Student: The target is the Cyanophage baseplate Pam3 plug gp18 domain-containing protein from Bacillota: MFIIPLTTSPNQKFTSTIPVDGKKIKFNFFLRFNTEAKYWVLDIFDSKNDSLIVSVNLVCGSNLLEQYSYLNIGSAYILKVDATLAGDKPNEYNLGTDFLLLWGDTL

The starting binder is a nanobody, numbered sequentially: EVQLVESGGGLVQAGGSLRLSCVASGIDISDNRTAWYRQPPGNERDWVATIILDFTREADSVKGRFTVSRDNAKNTLYLQMNSLEPEDTATYYCWDDVEDIWGQGTLVTVSS

Tutor: All the structures and binding effects here come from prediction, not from laboratory measurement.

Student: Would R33S+F55M tighten or loosen the nanobody's predicted grip?

Tutor: Loosen it greatly. In the starting binder, R33 in CDR1 hydrogen-bonds to the backbone of target K80, and F55 in CDR2 rests against target I3, V81 and L100. The variant has no reliable placement. Lost reach at 33 or the lost ring at 55 could be responsible.

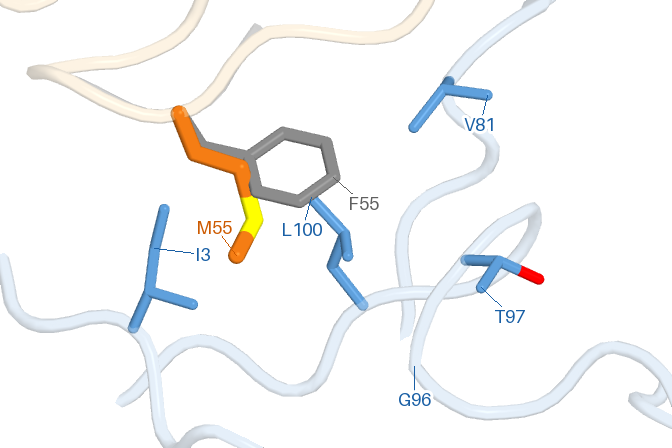
F55M overlaid on the earlier pose near target I3, V81 and L100, with the old side chain gray, the new orange and the target blue. In every panel, a dashed line is a polar contact in that particular model; the text goes by what most predictions agree on, which may be fewer bonds.

Student: Is L53W+F55P a predicted improvement over the running best?

Tutor: No, it's a long way backward, with no dependable pose. Binder L53, in CDR2, lies against target M1, F2 and I3. Tryptophan may crowd that spot, while proline removes the ring at 55 and constrains the loop.

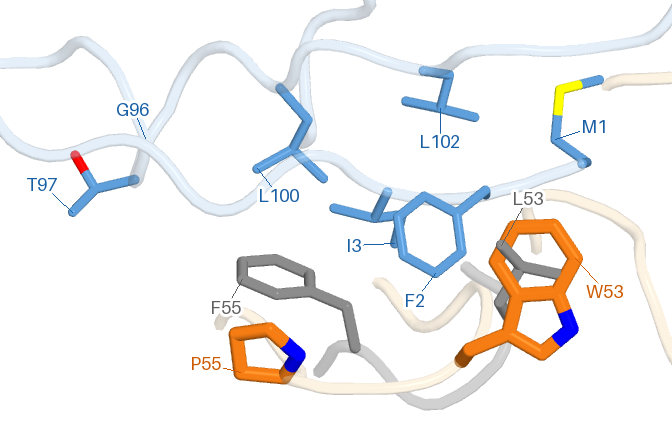
L53W+F55P overlaid on the earlier pose near target M1, F2, I3 and L100.

Student: What is the expected affinity change for L53R?

Tutor: A decrease, and the docking becomes uncertain. In this pose, the target's hydrophobic first residues may accommodate leucine more readily than arginine's charged head.

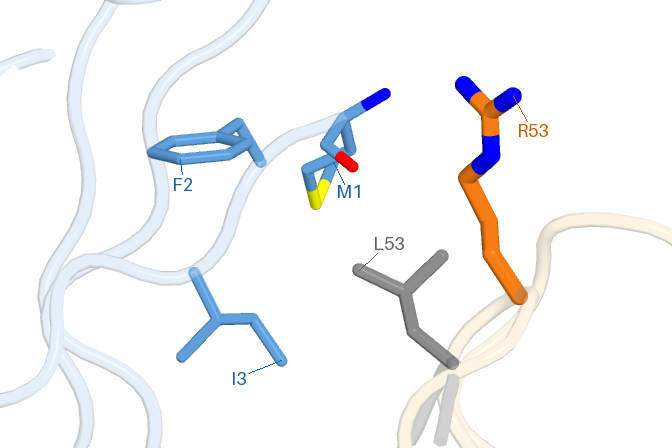
L53R beside target M1, F2 and I3.

Student: Should R33K be considered a downgrade?

Tutor: Yes, a large predicted downgrade, without a trustworthy pose. Lysine keeps the charge, so the bond to target K80's backbone probably benefits from arginine's length and branched hydrogen-bonding group.

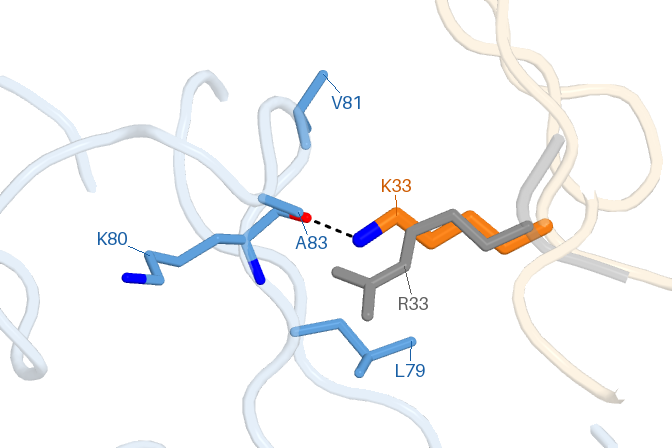
R33K near target L79, K80, V81 and A83.

Student: Would R33W+I52L strengthen or weaken the modelled hold?

Tutor: Weaken it sharply, leaving the placement unresolved. Binder I52, in CDR2, only grazes target I3, L100 and L102. Losing the arginine that bonds to target K80 is a plausible cause, though leucine's share is unknown.

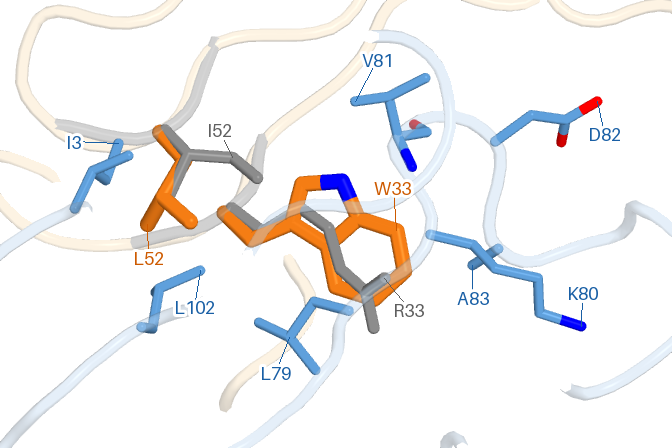
R33W+I52L overlaid on the earlier pose near target I3, K80 and L102.

Student: Does I52F improve on the running best?

Tutor: Yes, it's a large predicted improvement and becomes the running best. Where isoleucine hardly reached the target, phenylalanine settles against target Y77 and L79, apparently filling an underused hydrophobic surface.

The pose shifts too. Binder W47 and D54 gain hydrogen bonds to the backbones of target V81 and M1, respectively, and binder L53 trades target I3 for Y77. Binder T50 and F55 stop pressing against target V81.

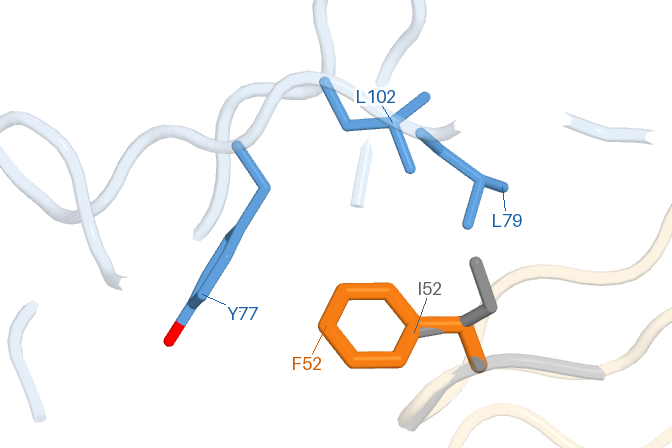
I52F near target Y77, L79 and L102, with the old binder overlaid on the new pose.

Student: What affinity change is expected from F55M alone?

Tutor: A large decrease, with no convincing pose. Binder F55 now covers target I3, L79, L100 and L102. Methionine is hydrophobic too, so this patch seems to prefer a broad, rigid ring to a flexible chain.

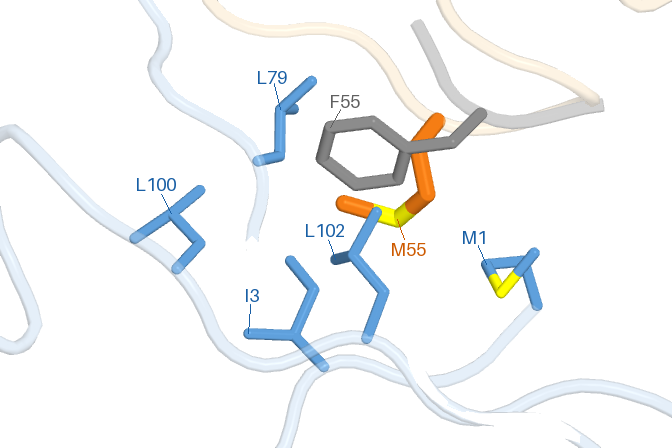
F55M near target I3, L79, L100 and L102.

Student: Does F55Y count as a downgrade?

Tutor: Yes, a predicted downgrade. Tyrosine covers the same target residues, and binder Y37 even gains packing against target D82. The contacts don't explain the loss.

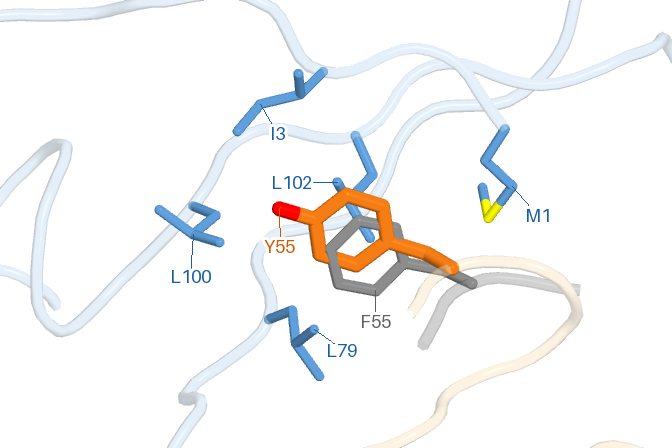
F55Y beside target I3, L79, L100 and L102.

Student: Would R33M+F55Y tighten or loosen the computed grip?

Tutor: Loosen it greatly, and no pose is credible. Binder R33 leans on target L79 while bonding to K80's backbone, a bond methionine's side chain cannot donate. F55Y alone costs less and keeps its pose, which implicates R33M in the further loss.

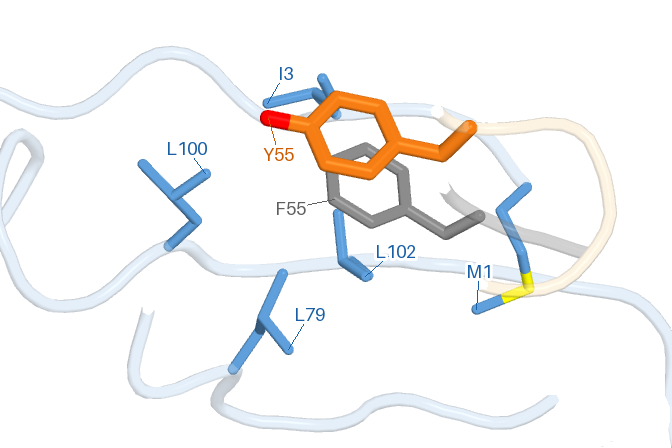
F55Y, from the R33M+F55Y variant, near target I3, L79, L100 and L102.

Student: Is L53A+F55T an advance on the running best?

Tutor: No, a major predicted setback, with uncertain docking. Binder L53 touches target M1 and Y77, and F55 spans the neighboring hydrophobic patch. Shrinking both probably leaves too little surface in contact.

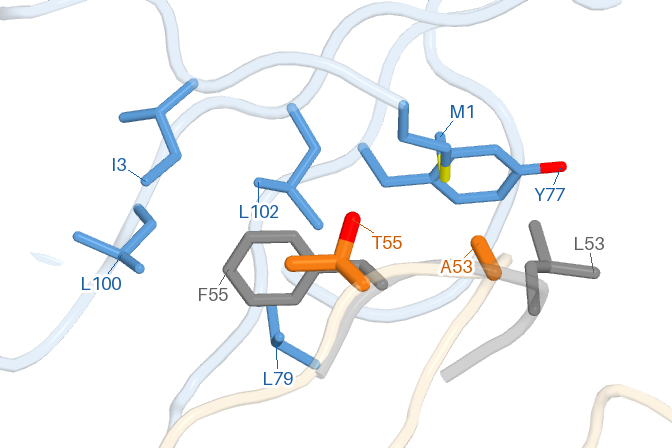
L53A+F55T overlaid on the earlier pose near target M1, I3, Y77, L79 and L100.

Student: How is affinity expected to change with L53K+F55Y?

Tutor: It increases, and both substitutions enter the running best. Binder K53 still meets target M1 and Y77, Y55 retains the hydrophobic patch, and R57 gains packing against target V81 and L100.

Since F55Y alone loses ground, lysine appears to supply the benefit alongside tyrosine. Its carbon chain could preserve packing while its charge stays in water. L53R fared differently, but with another side chain and before the pose shifted.

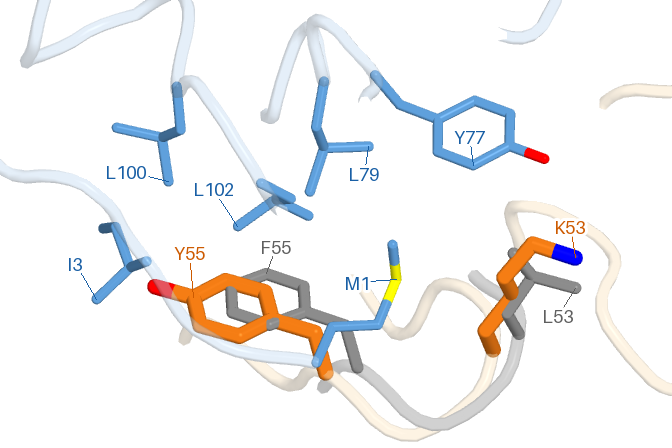
L53K+F55Y near target M1, I3, Y77, L79, L100 and L102.

Student: Should we regard R33F+R57Y as a downgrade?

Tutor: Yes, a severe predicted one, with no settled placement. Binder R33 touches target L79 and A83 and bonds to K80's backbone, while R57, in CDR2, lies along target V81 and L100. Phenylalanine cannot replace that bond, and either ring may fit poorly.

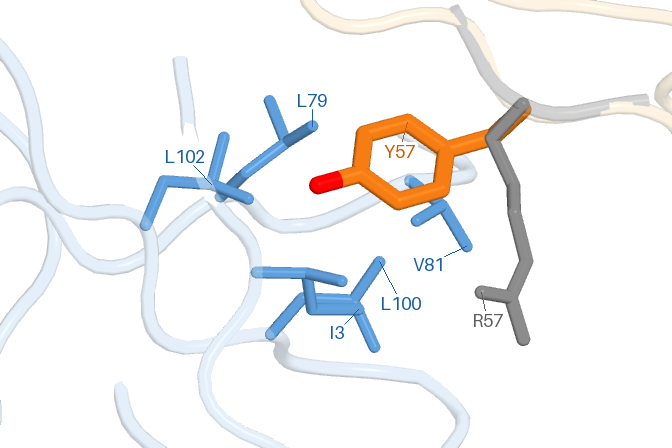
R57Y, from the R33F+R57Y variant, overlaid on the earlier pose near target V81 and L100.

Student: Would F52L+D54I firm up or relax the predicted grip?

Tutor: Relax it considerably, leaving the pose in doubt. Binder F52 nestles against target M1, Y77 and L79, and D54 touches M1 and bonds to its backbone. The pair removes both a ring and a polar side chain, and either could matter.

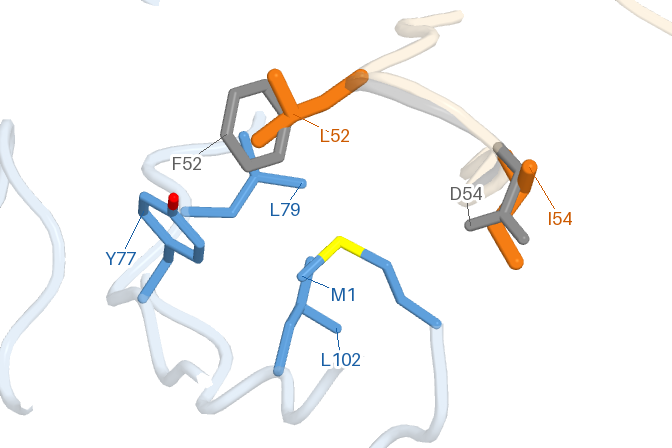
F52L+D54I overlaid on the earlier pose near target M1, Y77 and L79.

Student: Is R33K+K53L an improvement?

Tutor: No, it's predicted to be much worse. Binder K33 keeps target L79 and the K80 backbone bond but loses A83. Binder L53 touches the same residues as lysine did, while R57 loses target V81. These modest changes don't fully explain the drop, although earlier steps suggest that both substitutions cost something.

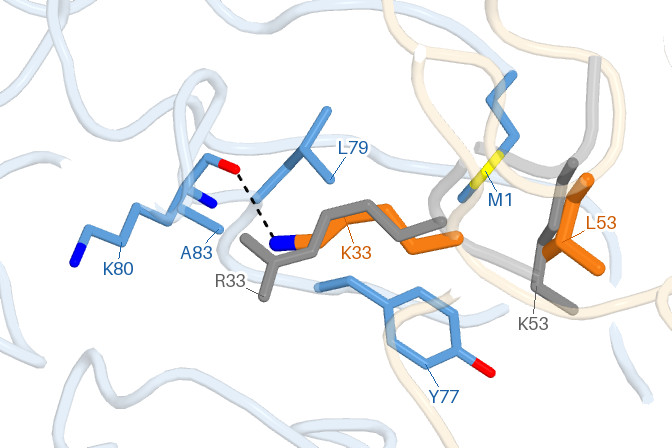
R33K+K53L near target M1, Y77, L79, K80 and A83.

Student: What is the expected affinity change for F52S+D54Q?

Tutor: A steep decrease, without a reliable pose. Serine is probably too small and polar to cover target Y77 and L79, and glutamine may not reproduce aspartate's bond to target M1. Their effects can't be separated.

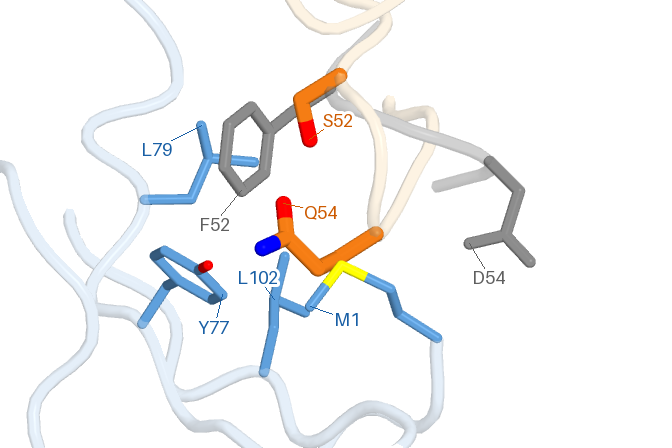
F52S+D54Q overlaid on the earlier pose near target M1, Y77 and L79.

Student: Would you call R57T+E99A a downgrade?

Tutor: No, a predicted upgrade, and both carry forward into the running best. Binder T57 keeps target V81 but lets go of L100. Binder position 99, in CDR3, makes no consistent target contact before or after. The contacts don't account for the gain, and neither substitution can be credited alone.

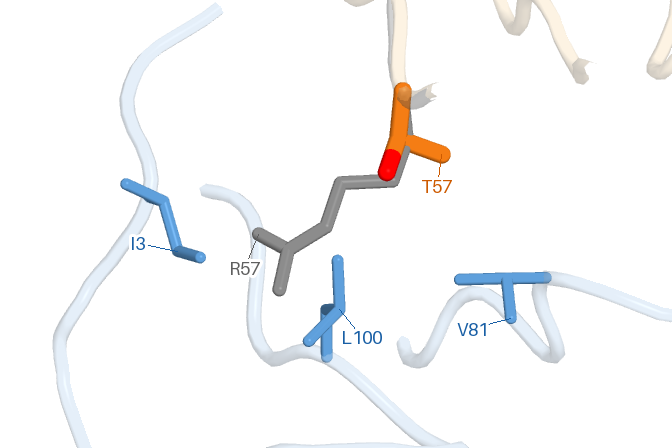
R57T, from the R57T+E99A variant, near target I3, V81 and L100.

Student: Would T50A+D54S tighten or loosen the modelled hold?

Tutor: Loosen it greatly, and the docking becomes unreliable. Binder T50 bonds to the backbone of target V81, and D54 to that of target M1. Alanine lacks threonine's hydroxyl and serine is shorter than aspartate, so both bonds may be at risk.

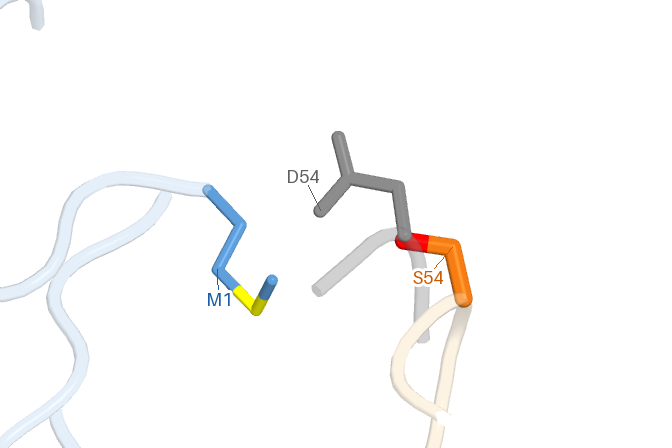
D54S, from the T50A+D54S variant, beside target M1.

Student: Does F52M improve on the running best?

Tutor: No, it's a predicted decline. Methionine keeps target Y77 and L79 but loses M1, although binder W102 picks up target T84. The ring seems to fill this space more completely.

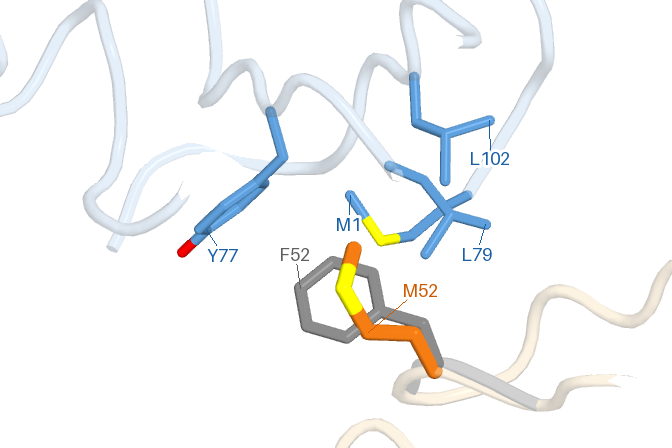
F52M near target M1, Y77, L79 and L102.

Student: What affinity change is expected for D54N+Y55R?

Tutor: A large decrease, with no dependable placement. Asparagine removes the charge beside target M1, perhaps weakening the backbone bond. Arginine brings a charge to the hydrophobic patch of target I3, L79, L100 and L102. Either could contribute.

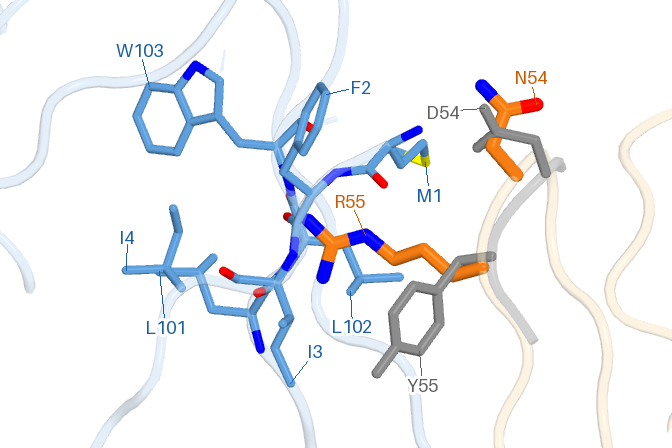
D54N+Y55R overlaid on the earlier pose near target M1, I3 and L102.

Student: Which design is best overall, and what does this target want?

Tutor: The best carries I52F+L53K+F55Y+R57T+E99A. It has a confidently modelled interface and is predicted to bind far better than the start: EVQLVESGGGLVQAGGSLRLSCVASGIDISDNRTAWYRQPPGNERDWVATIFKDYTTEADSVKGRFTVSRDNAKNTLYLQMNSLEPEDTATYYCWDDVADIWGQGTLVTVSS

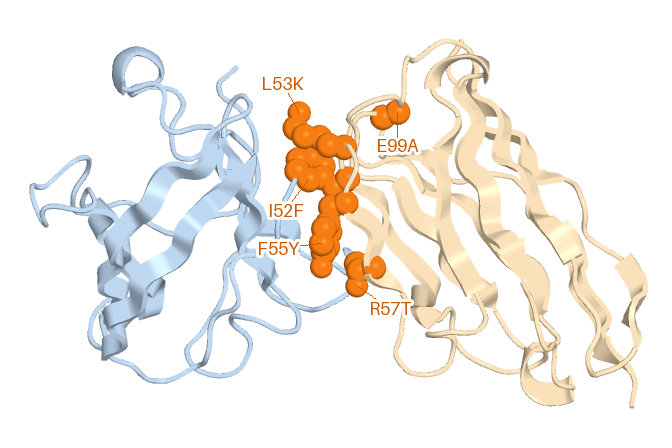
The final complex, with the target pale blue, the binder pale orange and side chains that differ from the start as orange spheres.

Tutor: The predictions favor aromatic rings in CDR2: phenylalanine at binder 52 against target M1, Y77 and L79, and phenylalanine or tyrosine at 55 over target I3, L79, L100 and L102. Tyrosine comes out ahead only when paired with lysine at 53.

They also favor keeping the hydrogen bonds to the target's backbone. Binder R33 reaches target K80, and every variant replacing it fares far worse. Binder T50 and D54 bond to target V81 and M1, though they were changed only in pairs. In the framework, binder Y37 and W47 hold target V81 through T84, with W95 of CDR3 against target A83; these were never varied. Threonine at binder 57 and alanine at 99 are favored as a pair.

What the predictions discourage is replacing R33, even with lysine, or trading the rings at 52 and 55 for smaller or more flexible side chains.